The target was the proteinase inhibitor I42 chagasin domain-containing protein from Rhodoblastus.

Target sequence: MISLNFSKTLAALALASPLLVGGPARAEPLRLTEADAGKSFALRVGDEVEVRLGETASTGFVWSEQADGAPGLKKLGRDSDYPKPLPGAPGAAIFRYRAEVSGATVLSLRCARGWEKNQPPVQEFSARFDIRP

Starting minibinder sequence: ETILEKIKKIVEKILNSEDYEEMQKLYQQFEYLIIELGENEEDGDEEEISPIIDEVYKQIDYKFDYQEKKEKKKKKKKKKKKK

All structures and binding effects described here were predicted by computation, not measured in a laboratory.

The first step mutated the binder from S to W at position 50, in helix 3, and the result was far inferior by the score. S50 had hydrogen-bonded to target W115 and E116, whereas the variant could not be placed reliably on the target. The large indole probably did not fit where a small hydroxyl had served, and the starting design remained the incumbent.

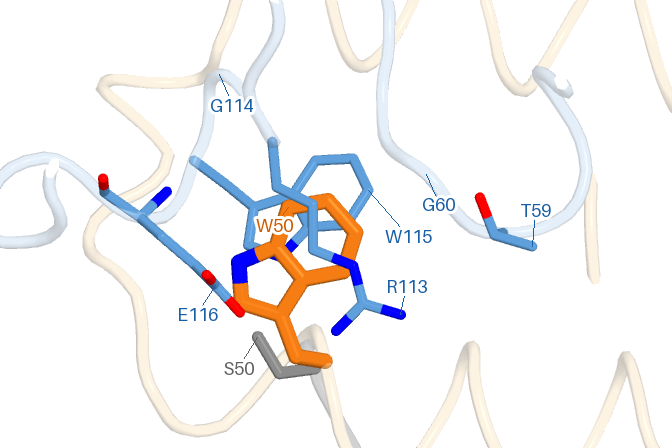
S to W at position 50, laid onto the earlier design's pose near target R113, W115 and E116, with the old side chain gray, the new one orange and target residues blue. Only one of the repeated predictions is pictured each time, with dashes for its possible hydrogen bonds; the description keeps to bonds found in a majority of the models.

Step 2 combined E to L at position 31, in helix 2, with S to Q at position 50. It scored as inferior to the incumbent. L31 kept the contact with target Y82 and added A57 and S58, while Q50 still hydrogen-bonded to target W115 but no longer to E116. Elsewhere, binder D54 lost its salt bridge with target R113, and binder Y27 and Y57 each lost some packing. These losses may have outweighed the leucine's gains.

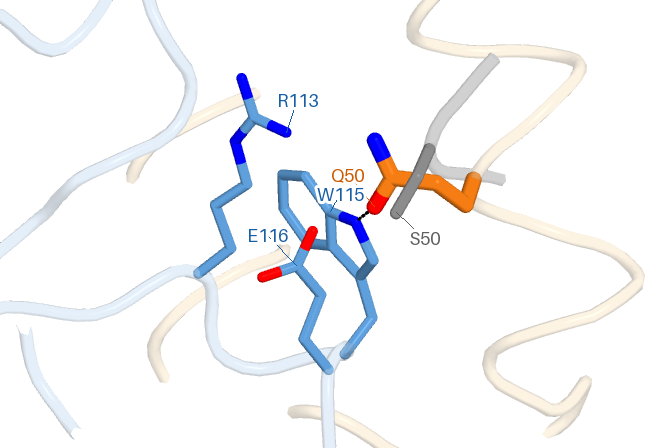
S to Q at position 50, with target R113, W115 and E116.

Y to M at position 20, in helix 2, and I to L at position 53, in helix 3, left the score about level in step 3 and were not kept. Y20 had only grazed target L86, and M20 found no stable partner. L53 rested against target W115 as isoleucine had, suggesting that either aliphatic shape suited the ring, although binder Y57 lost touch with target T59.

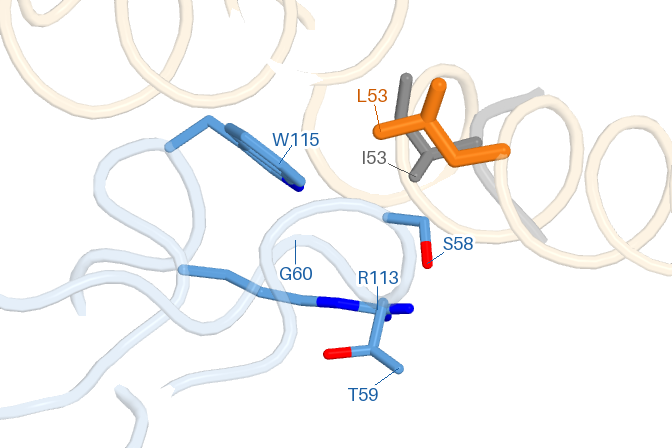
I to L at position 53, with target T59, R113 and W115.

Step 4, Y to F at position 32 in helix 2, was likewise a tie, so tyrosine stayed. Without the hydroxyl, packing against target S80 faded to a light touch. That contact apparently contributed little.

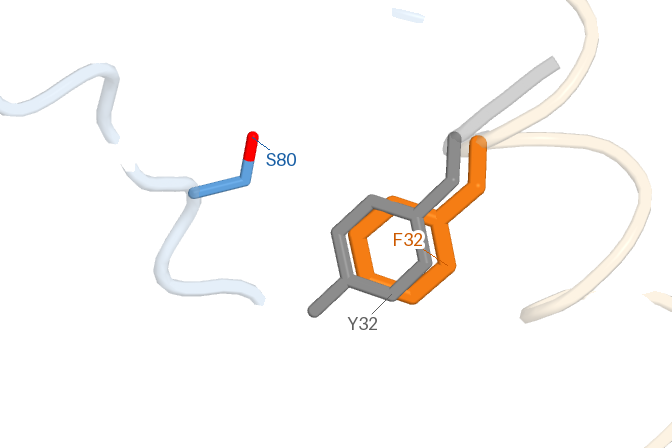
Y to F at position 32, with target S80.

In step 5, I to K at position 35, in helix 2, came with Y to H at position 57, in helix 3. The score hardly moved, and the incumbent stood. I35 had lain against target A57, V62 and R78; lysine kept V62 but put its positive charge near R78. Y57 had covered target S58, T59 and P87 and hydrogen-bonded to the G88 backbone, whereas histidine just brushed S58 and T59. The contacts did not explain why so much could be lost so cheaply.

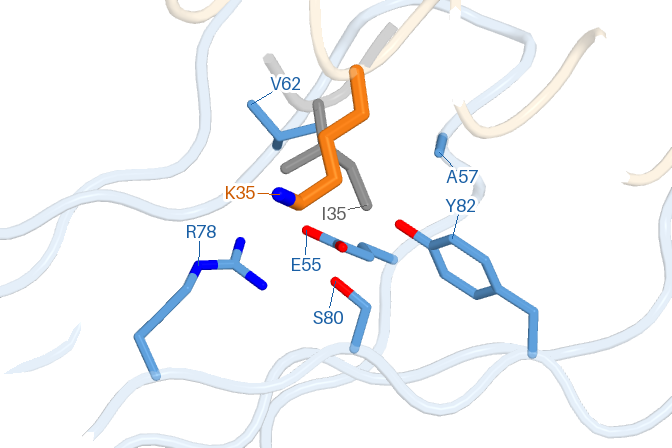
I to K at position 35, with target A57, V62 and R78.

F to L at position 64, in helix 3, made step 6 inferior by the score. Phenylalanine had spanned target L86 and P87, but leucine reached only P87. The broad ring seemed better suited to this nonpolar loop, and new packing between binder E39 and target R78 did not compensate.

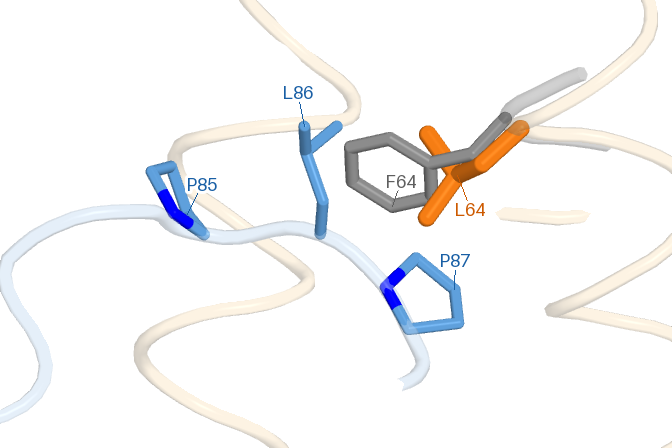
F to L at position 64, with target P85, L86 and P87.

Step 7 brought Y to V at position 20, E to R at position 31 and D to L at position 54. This variant was far inferior, with no dependable bound arrangement. Y20 had been marginal, E31 had leaned on target Y82, and D54, in helix 3, had paired with target R113. Leucine cannot form that salt bridge, a plausible cost, though the three mutations could not be separated.

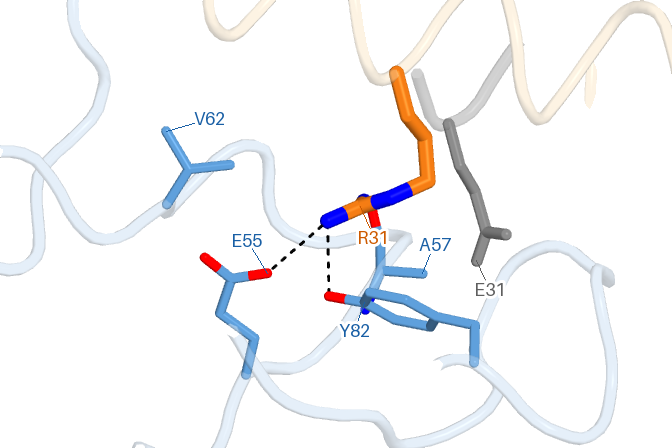
E to R at position 31, with target E55, A57 and Y82.

Step 8 paired Y to V at position 27, in helix 2, with S to Y at position 50, and was inferior by the score. Its placement on the target was uncertain. Y27 had hydrogen-bonded to target S58 and lain along P85, L86 and P87, which valine may have been too short to reach. Position 50 had also received another bulky ring.

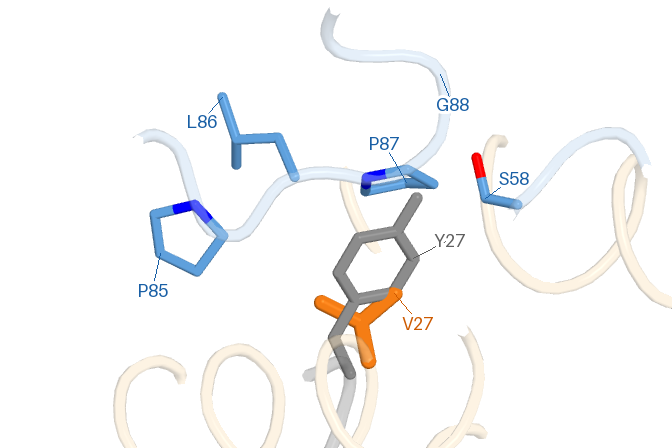
Y to V at position 27, with target S58, P85, L86 and P87.

Three mutations made up step 9: Q to I at position 28, I to E at position 35 and I to F at position 49. The score rated the result far inferior, and no convincing complex emerged. Binder Q28 had only skimmed target P85. A carboxylate beside target V62, or a larger ring where helix 3's I49 had met target W115, could have been responsible.

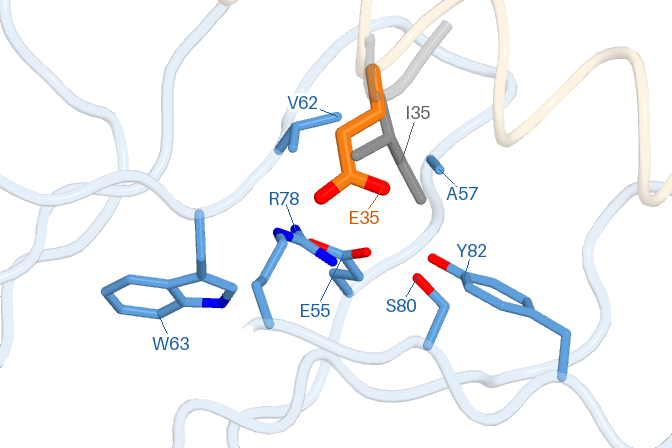
I to E at position 35, laid onto the earlier design's pose near target A57, V62 and R78.

Step 10 tried E to N at position 46, in the loop before helix 3, with D to S at position 61, within that helix. Superior by the score, it became the incumbent. E46 had hydrogen-bonded to target Q119 but pressed against the similarly charged E116. Neutral N46 instead made a backbone-to-backbone hydrogen bond with target W115, while S61 retained only a trace of the aspartate's contact with target P87. Relief of charge repulsion was a likely benefit, though neither mutation was tested alone.

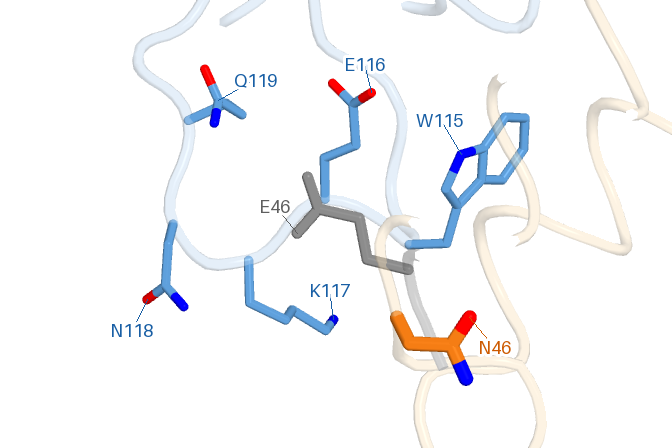
E to N at position 46, with target W115, E116 and Q119.

Y to F at position 27, L to N at position 37 and I to K at position 60 formed step 11, which was far inferior to the new incumbent and gave no trustworthy binding geometry. The mutations removed a hydroxyl suited to bonding with target S58, replaced helix 2's leucine against target W115 with an amide, and put a charge near target P87. Any of these might have hurt.

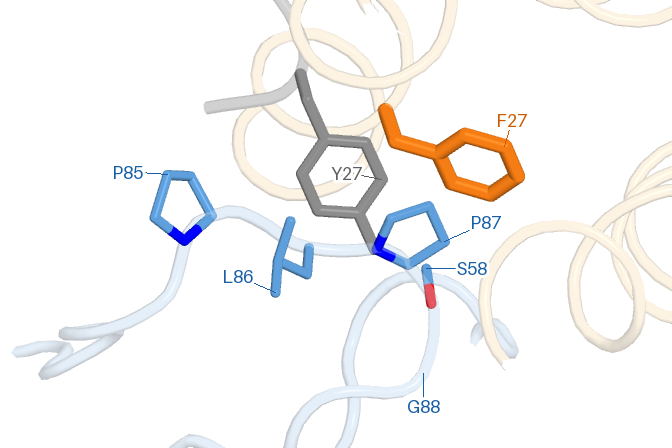
Y to F at position 27, with target S58, P85, L86 and P87.

Step 12, Y to F at position 20, scored about the same as the incumbent and was set aside. Phenylalanine settled against target L86, which tyrosine had scarcely reached, but the closer contact brought no evident benefit.

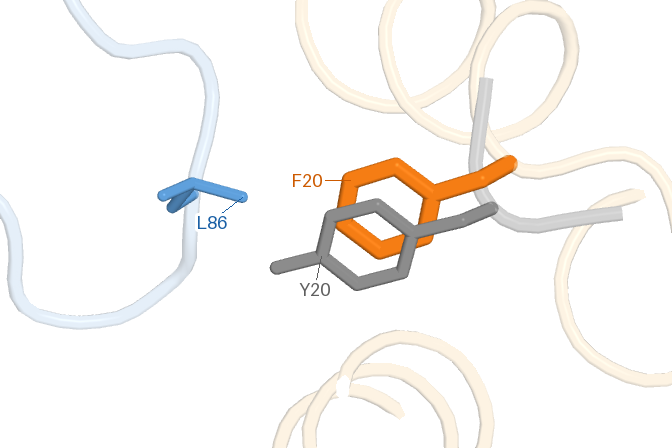
Y to F at position 20, with target L86.

Step 13 joined E to F at position 31 with I to T at position 34, both in helix 2, and the pair proved inferior. F31 kept target Y82 and added A57. However, I34 had packed against target A57 and S58, and the smaller, more polar threonine merely grazed W115. Binder Q24 and I35 also lost contacts. Thinner packing may have mattered more than a new hydrogen bond from binder Y27 to the target A57 backbone.

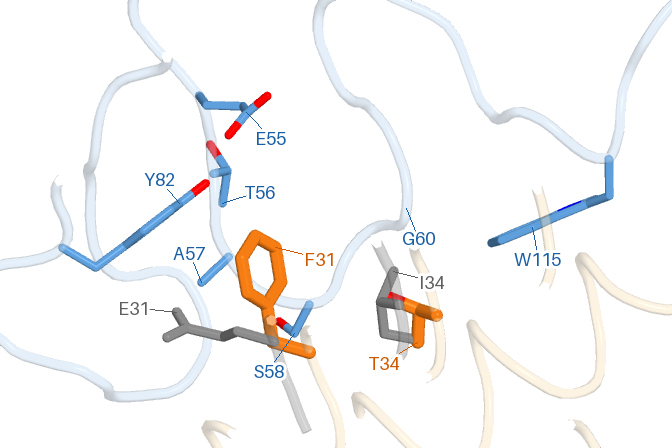
E to F at position 31 and I to T at position 34, with target A57, S58, Y82 and W115.

With G to N at position 38, in helix 2, step 14 was superior by the score and took over as the incumbent. Glycine, having no side chain, had made only faint contact with target G114 and W115. Asparagine hydrogen-bonded to the backbones of target G60 and G114 and packed against V62. Its short amide apparently filled a gap and linked two target loops. Because this mutation came alone, the gain could be assigned to it.

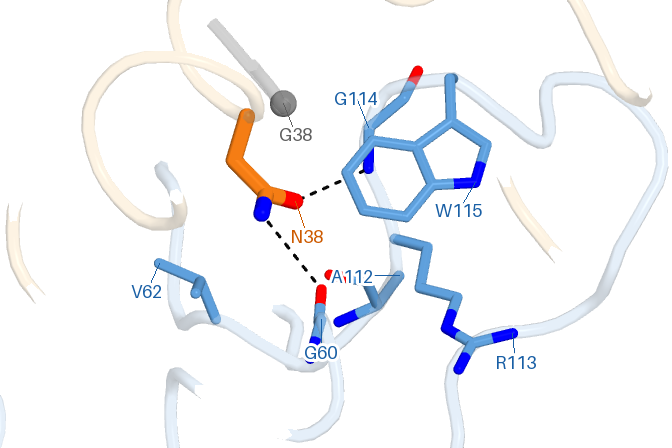
G to N at position 38, with target G60, V62, G114 and W115.

Step 15 introduced Y to R at position 32, S to D at position 50 and K to N at position 83, the binder's C-terminus. By the score, it was far inferior. R32 lost target S80, and position 83 had no lasting contact in either form. D50 kept a hydrogen bond to target W115 and gained a salt bridge with R113, but it also sat against the negative E116. That repulsion may have outweighed the new ion pair, though R32 could have shared the blame.

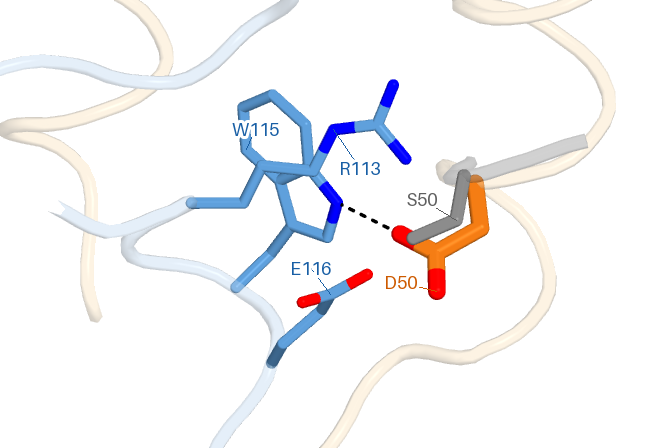
S to D at position 50, with target R113, W115 and E116.

Step 16 repeated Y to F at position 20 on the current incumbent, again with essentially no change in score. The ring packed more closely on target L86, as before, and was not adopted.

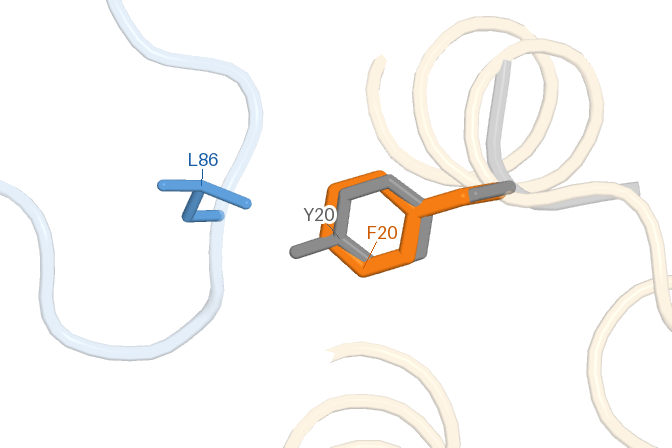
Y to F at position 20, with target L86.

In step 17, Y to Q at position 27, E to N at position 31 and K to N at position 83 together produced a superior design, which became the incumbent. Q27 gave up target S58 but still lay along P85, L86 and P87, so an aromatic ring was not essential in this setting. Position 31 shifted from target Y82 to A57, and position 83 stayed out of contact. Binder Q28 gained packing on target P85 and binder N38 on target R113, while binder Y57 traded its hydrogen bond to target G88 for packing. The helices may have seated better, but no single mutation could be credited.

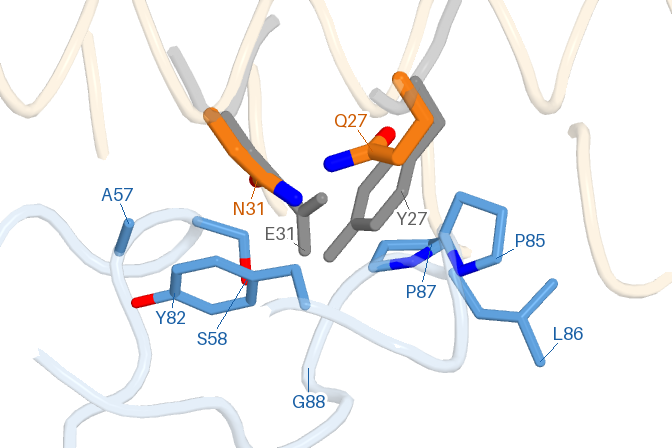
Y to Q at position 27 and E to N at position 31, with target A57, S58, Y82 and P85 to P87.

Q to V at position 24, in helix 2, left step 18 about even with the incumbent and was not retained. Both side chains rested on target P85, suggesting that this contact did not need an amide.

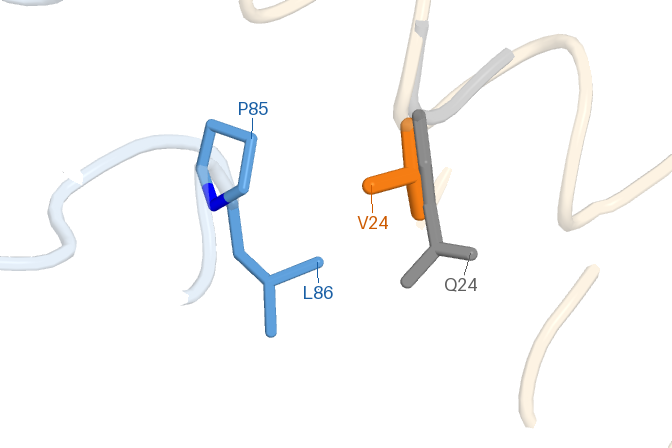
Q to V at position 24, with target P85 and L86.

The best design overall was the one from step 17, which also carried the mutations of steps 10 and 14. It was far superior to the start by the score, and its interface was predicted with confidence.

Final sequence: ETILEKIKKIVEKILNSEDYEEMQKLQQQFNYLIIELNENEEDGDNEEISPIIDEVYKQISYKFDYQEKKEKKKKKKKKKKKN

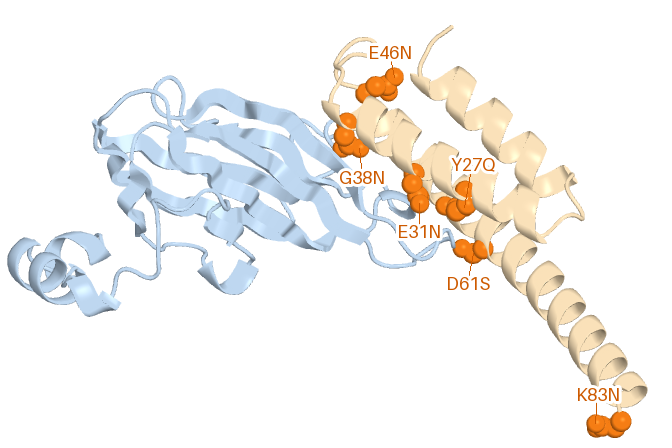
The whole final complex, with the target pale blue, the binder pale orange and side chains that differ from the start as orange spheres.

The predictions favored a binder that surrounded target W115 with aliphatic side chains at positions 37, 49 and 53, and kept a small, neutral hydrogen-bonding serine at 50. Asparagine at 38, reaching the backbones of target G60 and G114, was the clearest single gain. Along target P85 to P87, the preferred design used a broad ring at 64, a side chain as long as glutamine at 27, and Y57, although histidine was tolerated there in one pairing. Binder I34 and I35 covered target A57, while binder E39 and D54 paired with target R78 and R113. Positions 20 and 24 appeared permissive.

The predictions argued against bulk at position 50 and a smaller side chain at 64. Less directly, since those mutations came in groups, they disfavored acidic residues at 46 or 50 beside target E116, polar replacements at 34 or 37, and removing the acid at 54. Extra contacts did not always help, and small, neutral amides featured in every gain.